# Substitutions in a nanobody against a DUF3298 domain-containing protein

The target is a DUF3298 domain-containing protein.

Target sequence: MRLLKFAALGSLVVLLSACQSLFKPGLDDPLPTERLASEHLKPGCQGEQCPLVNIDTLKFPDEPQLDPIVERALLEMTRENNETPLPASLAAYERQFLDSAEPGWSSYLQAKVREQHDGLVIIELSSYLFTGGAHGMPGRGFINYDRRQHKVLSLQDMLVPGQEEAFWKQAELAHKAWLLANKLDQDADFQKTWPFQRTPHVALTFGAVTLKYDAYSIAPYSYAHPELKIPYPRLNGIVKPNLFPGRG

Starting nanobody, numbered sequentially along the chain: QVQLVETGGGLVQPGGSLRLSCTASGFTLYRLASNWVRQAPGKGLEWLSGISGGSGTTYYADSVKGRFTISRDNAKNTLYLQMNSLQPDDTAVYFCAKGIDDIPSPHIDDDDTIWGQGTQVTVSS

Structure prediction before any mutation:
């Protein structure tokens, strides 16, 4: 009877430990998302030339501090420069755009989860702004959210101190690989016109670090948004070891 | 509720024709580029055709040029793919996809793309 009581108590402690693990978000378990998508035309406008705003974003019920981070990041994509006032909210931005828009204008903002792995939530941001002319202006971005720290990682947060130059040297090798893959490695005129440059859009994606480029940065518009891939084995000693997925 | 819904798939004999439809709800389809993509059994995604936002300029992969025709009906918020001269290697799930750009791109496996659920096309004797 005493052995069964200790076995039952031992089973309860194991079950309680398992329950605590189930109530703590497992960092390998993906965060659930709630999609929030809307499209509004300028009030009182009819026809195919009505100014339009489309906002397709998401919330994180189990990590609600991400919600204002995503909203602010999308709002930053609407600014022409750092001196332009940040809109107070996505709703305020929508009203401002529709109030001032000319016929045919449209604005798109999107946030989607690209990947979740190893306690990281990789959010891809997209924008498109049409204000006349031959085509609109697309934008891209990333949020690398570390669930362990409850923090957005900057590039500096990802790197071993003093290793930024080494990181960008690896990015230059990834650029050469991209040129080869696109049959541009022997095209001197292309490379002169579209030289390598650094991008602010860095993502800790599972298979490799992804560098994403805005249109017109390292290639003309017909190449859309180039992605360079840096394999994690090349980043040993450059990226912090705890950010490597699985093993590097 | 934002979604793309494909219809018009089915079984067809070699040399036959099908017309696929993709209806958008919750957003305006014709402002941005729209695409048709397929995935054959055991293979990756294959971009087939795209239509630009606004102007309606059409683009085709070499594998379908001359056989497939993309079109759009703005009033119905619907994208079409007319497929003629179908062969067994056209067997696949066909998806419509909307990017967040005004010109279609063959690189449509980007996470910024809205996808339909797909419709099965089977070309078999």
């Amino acid at each position: 009877m005493r052995l069964l009581k200790f076995a039952a108590l031992g089973s309860l402690v194991v079950l309680l430990s398992a329950c605590q693990s189930l109530f703590k978000p497992g960092l390998d378990d993906p965060l659930p998302t709630e999609r929030l998508a809307s499209e509004h035309l300028k009030p009182g406008c009819q026809g195919e030339q009505c100014p339009l705003v489309n906002i397709d974003t998401l919330k994180f019920p189990d990590e609600p501090q991400l919600d204002p981070i995503v909203e602010r990041a999308l709002l930053e994509m609407t600014r022409e420069n750092n001196e332009t006032p940040l809109p107070a909210s996505l709703a305020a931005y929508e009203r401002q755009f529709l109030d001032s828009a000319e016929p045919g204008w449209s604005s798109y903002l999107q946030a989607k989860v690209r990947e979740q792995h190893d306690g990281l939530v990789i959010i891809e941001l997209s924008s498109y702004l049409f204000t006349g002319g031959a085509h609109g202006m697309p934008g891209r971005g990333f949020i690398n959210y570390d669930r362990r720290q409850h923090k957005v990682l900057s590039l500096q947060d990802m790197l071993v101190p003093g290793q930024e130059e080494a990181f960008w040297k690896q990015a230059e090798l990834a650029h050469k690989a991209w040129l080869l893959a696109n049959k541009l490695d022997q095209d001197a005129d292309f490379q002169k016109t579209w030289p390598f440059q650094r991008t602010p859009h860095v993502a800790l994606t599972f298979g490799a670090v992804t560098l994403k480029y805005d249109a017109y940065s390292i290639a003309p518009y017909s190449y859309a948004h180039p992605e360079l891939k840096i394999p994690y084995p090349r980043l040993n000693g450059i990226v912090k070891p705890n950010l490597f997925p699985g093993r590097g | 509720q934002v979604q793309l819904v494909e219809t018009g798939g089915g079984l067809v004999q070699p040399g036959g024709s099908l017309r696929l439809s993709c209806t958008a709800s919750g957003f305006t389809l014709y402002r941005l580029a729209s695409n048709w993509v397929r995935q054959a059994p055991g293979k990756g995604l294959e971009w087939l055709s795209g239509i630009s936002g606004g102007s309606g300029t059409t683009y085709y992969a070499d594998s379908v040029k001359g056989r497939f025709t993309i079109s759009r009906d703005n009033a119905k918020n619907t994208l079409y793919l007319q497929m003629n001269s179908l062969q067994p290697d056209d067997t696949a799930v066909y998806f419509c996809a909307k990017g967040i750009d005004d010109i279609p791109s063959p690189h449509i496996d980007d996470d910024d793309t809205i996808w339909g659920q797909g419709t099965q096309v089977t070309v078999s004797s």

All structures and binding outcomes here are computed predictions, and none has been measured experimentally.

## Asp101Thr/Thr113Val

The starting nanobody is the first template. In its CDR3 loop, Asp101 rests against target Pro138 and forms a salt bridge with target Arg140, while Thr113 only grazes target Lys112. Placed in the template, Asp101Thr/Thr113Val shifts predicted binding unfavorably and is set aside.

Threonine keeps the Pro138 contact but has no charge to pair with Arg140, and Val113 remains peripheral. Elsewhere, binder Asp110 loses a salt bridge to target Lys212 as binder Asp111 gains one to target Arg114. Losing the Arg140 pairing is a likely cost, although neither substitution is tested alone.

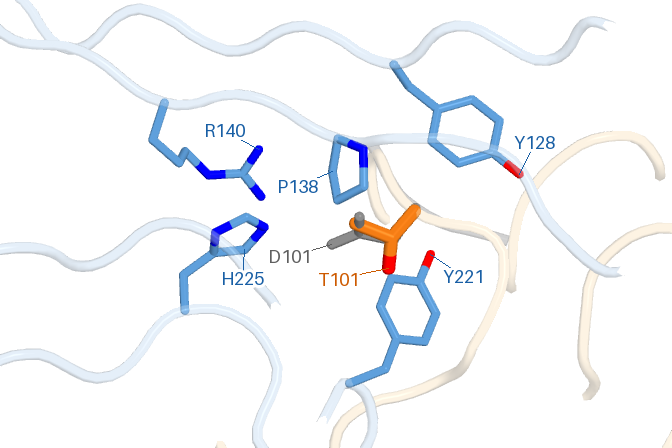
Asp101Thr, with the old side chain in gray, the new one in orange, and target residues including Pro138 and Arg140 in blue. Only one of the repeated predictions is pictured each time, with dashes for its possible hydrogen bonds; only those that persist from model to model count as bonds in the text.

## Thr57Asp/Asp111His

Binder Thr57, in CDR2, makes no consistent contact with the target. Asp111, in CDR3, lies against target Arg114 and hydrogen-bonds through its backbone to target Lys112. The Thr57Asp/Asp111His variant's predicted grip is tighter than before, and it becomes the template.

His111 keeps both contacts and adds a hydrogen bond to Arg114, while Asp57 finds no regular partner. The new bond may explain the gain, but a contribution from position 57 cannot be excluded.

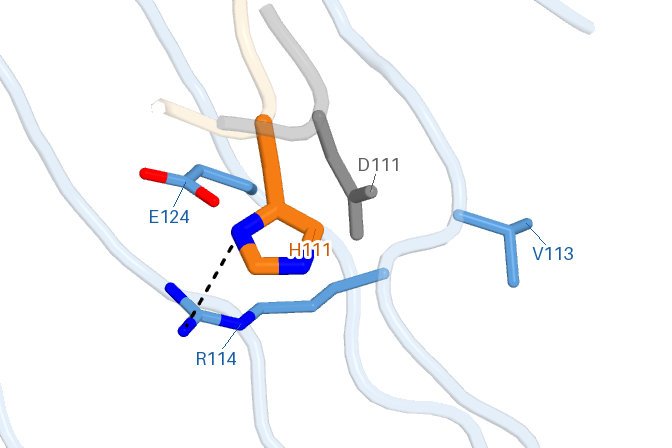
Asp111His beside target Val113, Arg114 and Glu124.

## Pro104Ala

Binder Pro104 lies in CDR3 without a lasting target contact. Given Pro104Ala, binding is expected to improve, and the substitution is carried forward.

Alanine makes no lasting contact either, but its neighbors adjust. Binder Ile103 reaches target Ala224, and binder Ser105 hydrogen-bonds to the backbone of target Ser222. Removing the proline ring probably lets the loop settle differently, enough to outweigh the hydrogen bonds that binder Asp102 loses to target Tyr128, Gly136 and Tyr221.

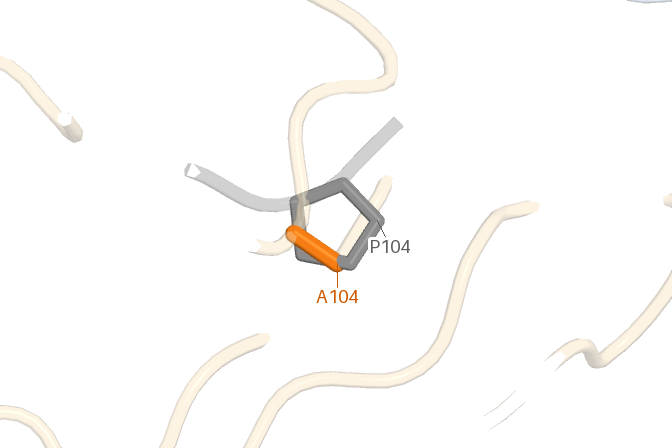
Pro104Ala, with no target residue near enough to be drawn.

## Gly54Asn/Ile103Glu

Binder Gly54, in CDR2, has no regular partner, whereas Ile103 sits against target Tyr221 and Ala224. Swapped into the template, Gly54Asn/Ile103Glu impairs modelled binding and is not kept.

Asn54 now touches target Phe130. Glu103 retains Tyr221 but loses Ala224, and binder Ile100 loses its backbone hydrogen bond to target Arg140. A carboxylate is costly to strip of water and plausibly suits this largely nonpolar patch less well than isoleucine, though Asn54 may share the blame.

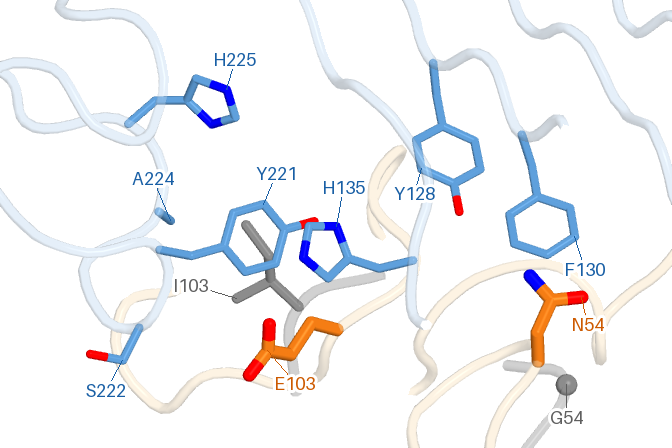
Gly54Asn and Ile103Glu among target residues including Phe130, Tyr221 and Ala224.

## Arg31Leu

In CDR1, Arg31 hydrogen-bonds to the backbone of target Glu48 and Cys50 and leans on target Leu52. With Arg31Leu, the binder is predicted to bind far less readily, so the template keeps arginine.

Leucine preserves the Leu52 contact, but its side chain cannot donate hydrogen bonds. The backbone bond from binder Ile100 to target Arg140 also disappears. The large penalty suggests that arginine anchors CDR1 to the target loop in a way that nonpolar contact cannot replace.

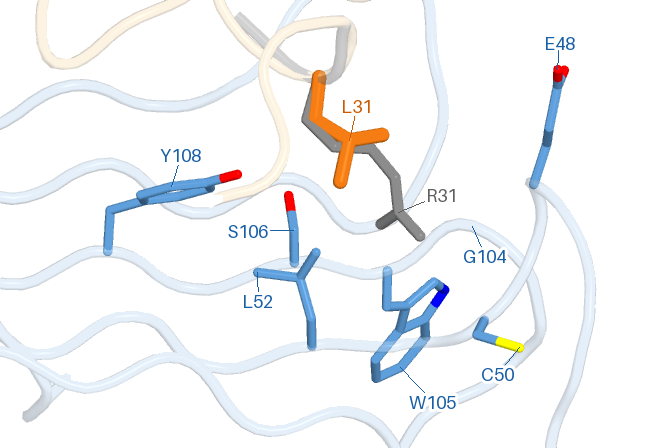
Arg31Leu with nearby target residues including Glu48, Cys50 and Leu52.

## Ile100Pro/Ile103Tyr

Binder Ile100 lies across the target strand residues Gln110, Ser126 and Ser127, with its backbone bonded to target Arg140. Binder Ile103 contacts target Tyr221 and Ala224. Following Ile100Pro/Ile103Tyr, computed affinity decreases relative to the template, which is retained.

Pro100 touches only Arg140, and Tyr103 trades Ala224 for target Ser222. Proline restricts the backbone and lacks an amide hydrogen, which may explain the lost strand contacts. Its effect cannot be separated from that of the bulkier tyrosine.

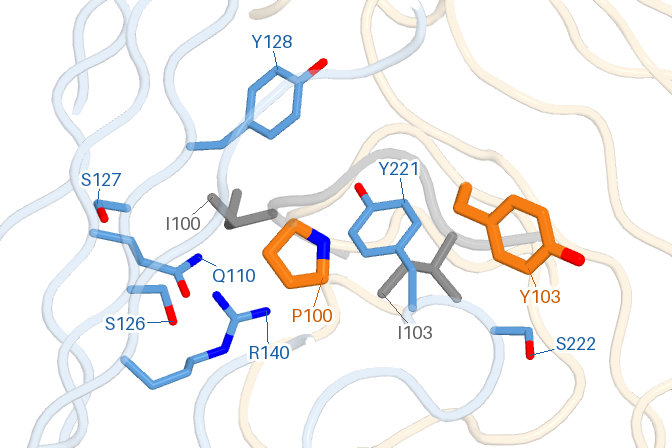
Ile100Pro and Ile103Tyr with target residues including Gln110, Ser126, Arg140 and Tyr221.

## His107Asn

His107, in CDR3, rests against target Ser222 and Tyr223 in a helical segment. Introducing His107Asn moves predicted binding in an unfavorable direction, and histidine stays.

Asparagine forms a hydrogen bond to the Ser222 backbone but gives up the packing against both residues. The broad face of a ring appears to be worth more here than the added polar bond.

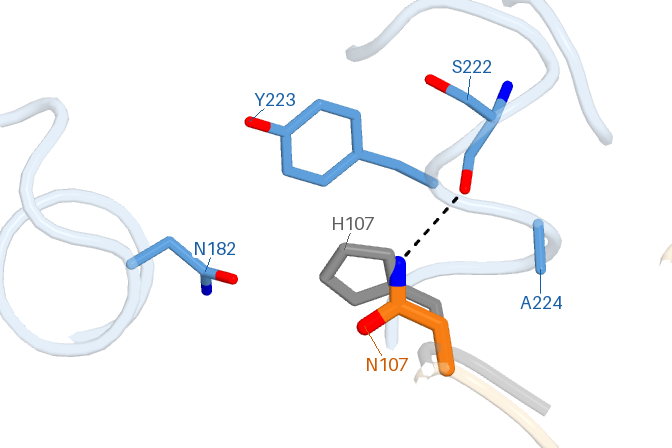
His107Asn beside target Asn182, Ser222, Tyr223 and Ala224.

## Thr28Lys/Ile103Gly

Thr28, in CDR1, hydrogen-bonds to target Glu39 through both backbone and side chain, while binder Ile103 covers target Tyr221 and Ala224. The Thr28Lys/Ile103Gly variant has a much looser modelled grip than the template and is discarded.

Lys28 keeps the backbone bond and touches target Leu52, but forms no salt bridge with Glu39 to replace the hydroxyl's bond. Gly103 scarcely reaches Tyr221, and binder Ile100 and Ser105 lose their hydrogen bonds to the target. Weakening two loops at once probably accounts for the large drop, in unknown proportions.

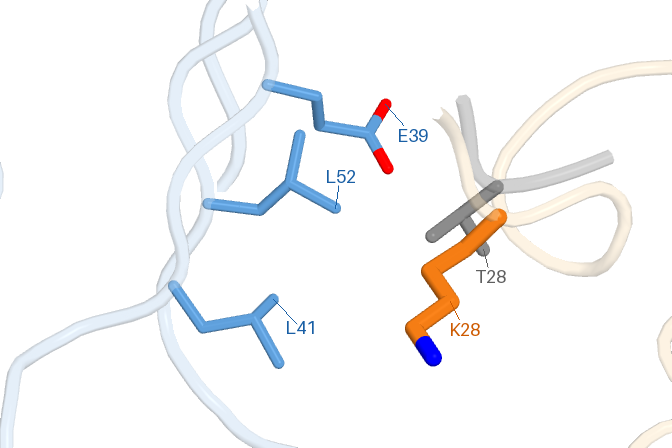
Thr28Lys beside target Glu39, Leu41 and Leu52.

## Tyr30Phe

Tyr30, in CDR1, lies against target Glu48. Given Tyr30Phe, binding is expected to be essentially unaltered, and the template keeps tyrosine.

Phenylalanine makes the same contact, suggesting that the ring matters more than the hydroxyl. Binder Asn74 lets go of Glu48, while binder Asp102 regains its hydrogen bonds to target Tyr128, Gly136 and Tyr221. These shifts may be minor or may cancel.

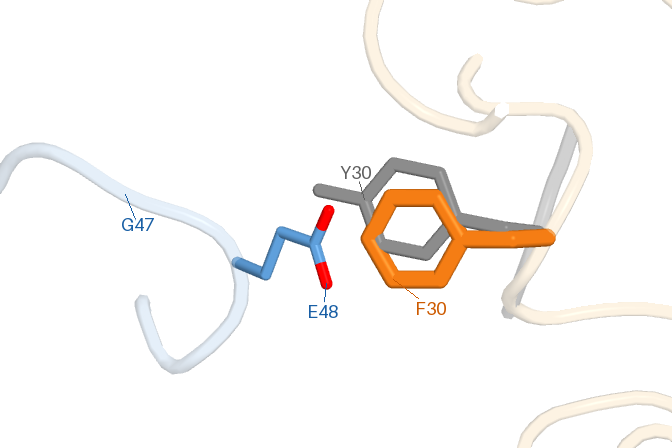
Tyr30Phe beside target Gly47 and Glu48.

## Asp112Ser

Asp112, in CDR3, forms salt bridges with target Arg140 and Lys212 but also sits near the negative charge of target Glu124. Swapped into the template, Asp112Ser boosts predicted binding and is adopted.

Ser112 hydrogen-bonds to Arg140 and, through its backbone, to target Gln110. Binder Asp109 meanwhile gains a salt bridge with Arg140. A small neutral residue probably relieves the repulsion from Glu124 while a neighbor takes over the charge pairing.

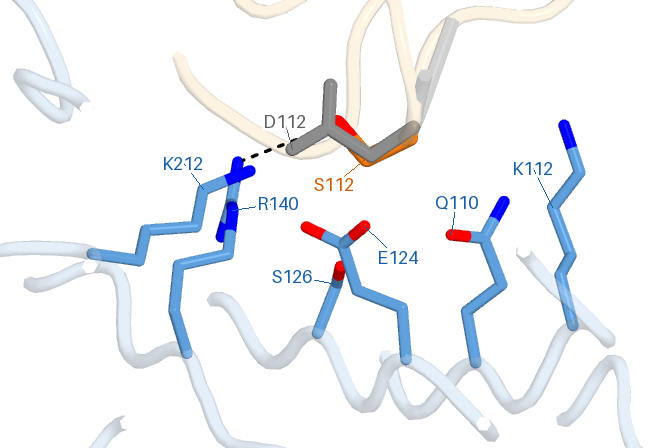
Asp112Ser among target residues including Gln110, Glu124, Arg140 and Lys212.

## Ser112Arg

Binder Ser112 now holds target Gln110 and Arg140 by hydrogen bonds. Carrying Ser112Arg, the binder is predicted to engage the target much less readily, so serine remains.

Arginine hydrogen-bonds to target Gln110 and Ser126 and lies against target Glu124, but loses the bond to Arg140. It also brings bulk and positive charge toward target Arg140 and Lys212. Since both aspartate and arginine fare worse than serine, this site of mixed charge seems to prefer a small, uncharged side chain.

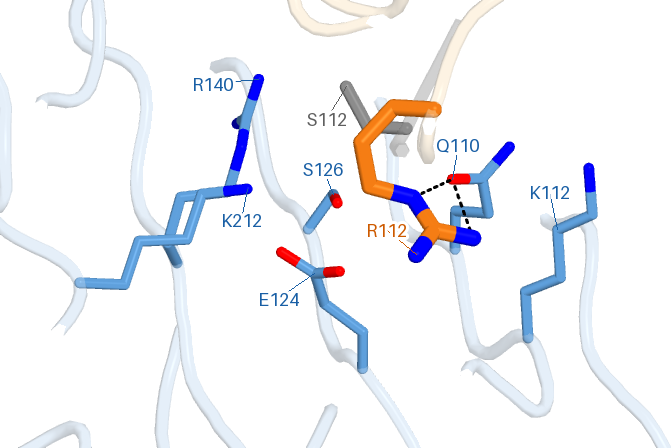
Ser112Arg among target residues including Gln110, Glu124, Ser126 and Arg140.

## His111Thr

Binder His111 both packs against and hydrogen-bonds to target Arg114, and its backbone bonds to target Lys112. Following His111Thr, computed affinity is roughly maintained, and the template is unchanged.

Threonine keeps the backbone bond and the packing, and exchanges the Arg114 hydrogen bond for bonds to target Glu124 and Lys212. The two sets of polar contacts appear to be of similar value.

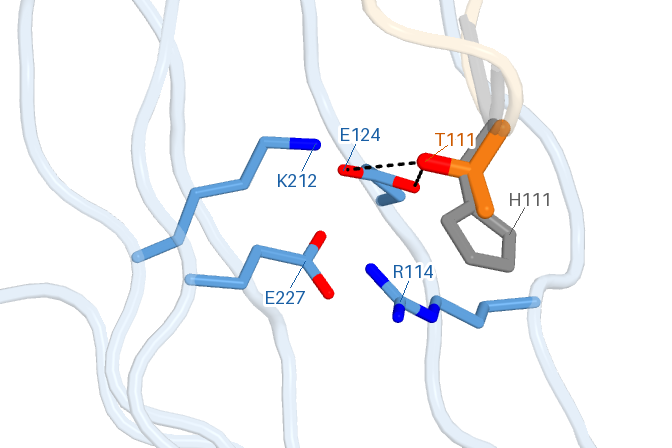
His111Thr beside target Arg114, Glu124, Lys212 and Glu227.

## His111Lys

Lysine next replaces the same binder histidine, the partner of target Lys112 and Arg114. Placed in the template, His111Lys leaves predicted binding about where it was and is not carried forward.

Lys111 loses the hydrogen bond to Arg114 and puts a like charge beside it, yet keeps the packing and the backbone bond. The histidine's side-chain bond therefore seems dispensable. The earlier gain from Thr57Asp/Asp111His may instead reflect removal of an aspartate near target Glu124, or the change at binder position 57.

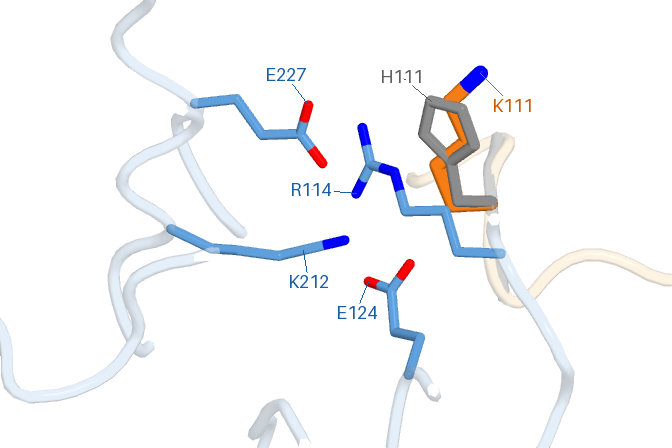
His111Lys beside target Arg114, Glu124, Lys212 and Glu227.

## Ile100Phe/Asp110Val

Binder Ile100 contacts target Gln110, Ser126, Ser127 and Arg140, while binder Asp110 has no persistent partner in this template. The predicted grip of Ile100Phe/Asp110Val is not appreciably tighter or looser, and the template stands.

Phe100 extends the packing to target Tyr108 and Leu109 but lacks the backbone bond to Arg140, and Val110 stays disengaged. Broader packing may offset the lost bond, though the paired substitutions leave this uncertain.

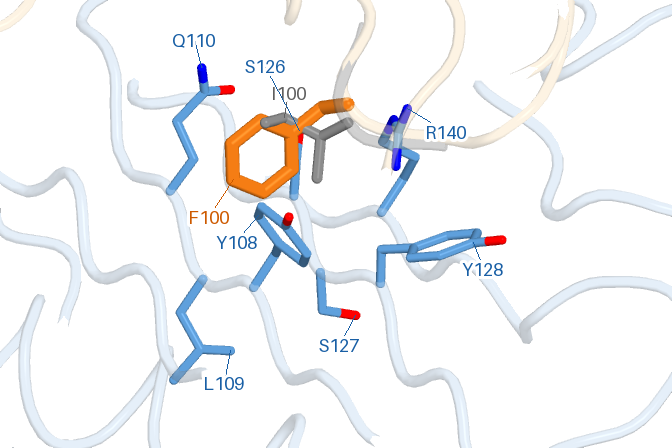
Ile100Phe with target residues including Tyr108, Gln110, Ser126 and Arg140.

## Thr57Asp/Pro104Ala/Asp111His/Asp112Ser

The best design in the series combines Thr57Asp, Pro104Ala, Asp111His and Asp112Ser. It is predicted to bind far better than the starting nanobody, and its interface is modelled with confidence.

Final sequence: QVQLVETGGGLVQPGGSLRLSCTASGFTLYRLASNWVRQAPGKGLEWLSGISGGSGDTYYADSVKGRFTISRDNAKNTLYLQMNSLQPDDTAVYFCAKGIDDIASPHIDDHSTIWGQGTQVTVSS

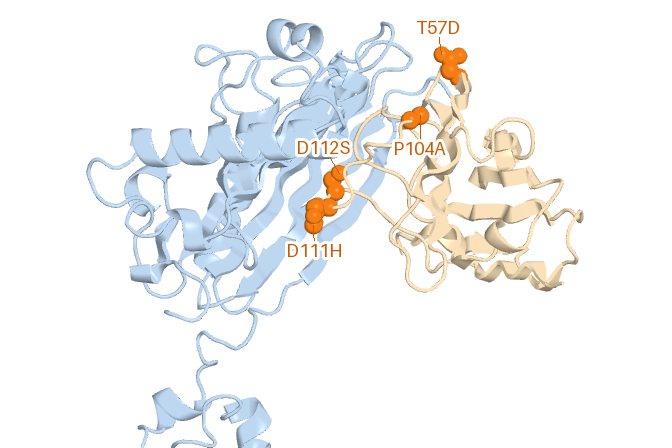
The final complex, with the target in pale blue, the binder in pale orange, and side chains that differ from the start as orange spheres.

In CDR1, the predictions favor Arg31 for hydrogen bonding to the target backbone at Glu48 and Cys50, and accept tyrosine or phenylalanine at binder position 30. In CDR3, they favor alanine over proline at 104, a histidine ring at 107 against target Tyr223, and a small, neutral, polar residue at 112. Binder position 111 accepts histidine, threonine or lysine, each keeping the backbone bond to target Lys112.

Paired substitutions give less certain support for a hydroxyl at binder position 28 facing target Glu39, a large hydrophobic residue at 100 on the target strands, an acid at 101 for target Arg140, and isoleucine at 103 against target Tyr221 and Ala224.

The predictions weigh most heavily against leucine at binder position 31, arginine at 112, and lysine at 28 together with glycine at 103. Overall, they favor a binder that keeps its CDR1 hydrogen bonds and CDR3 packing, and places no charge at position 112 amid target Glu124, Arg140 and Lys212.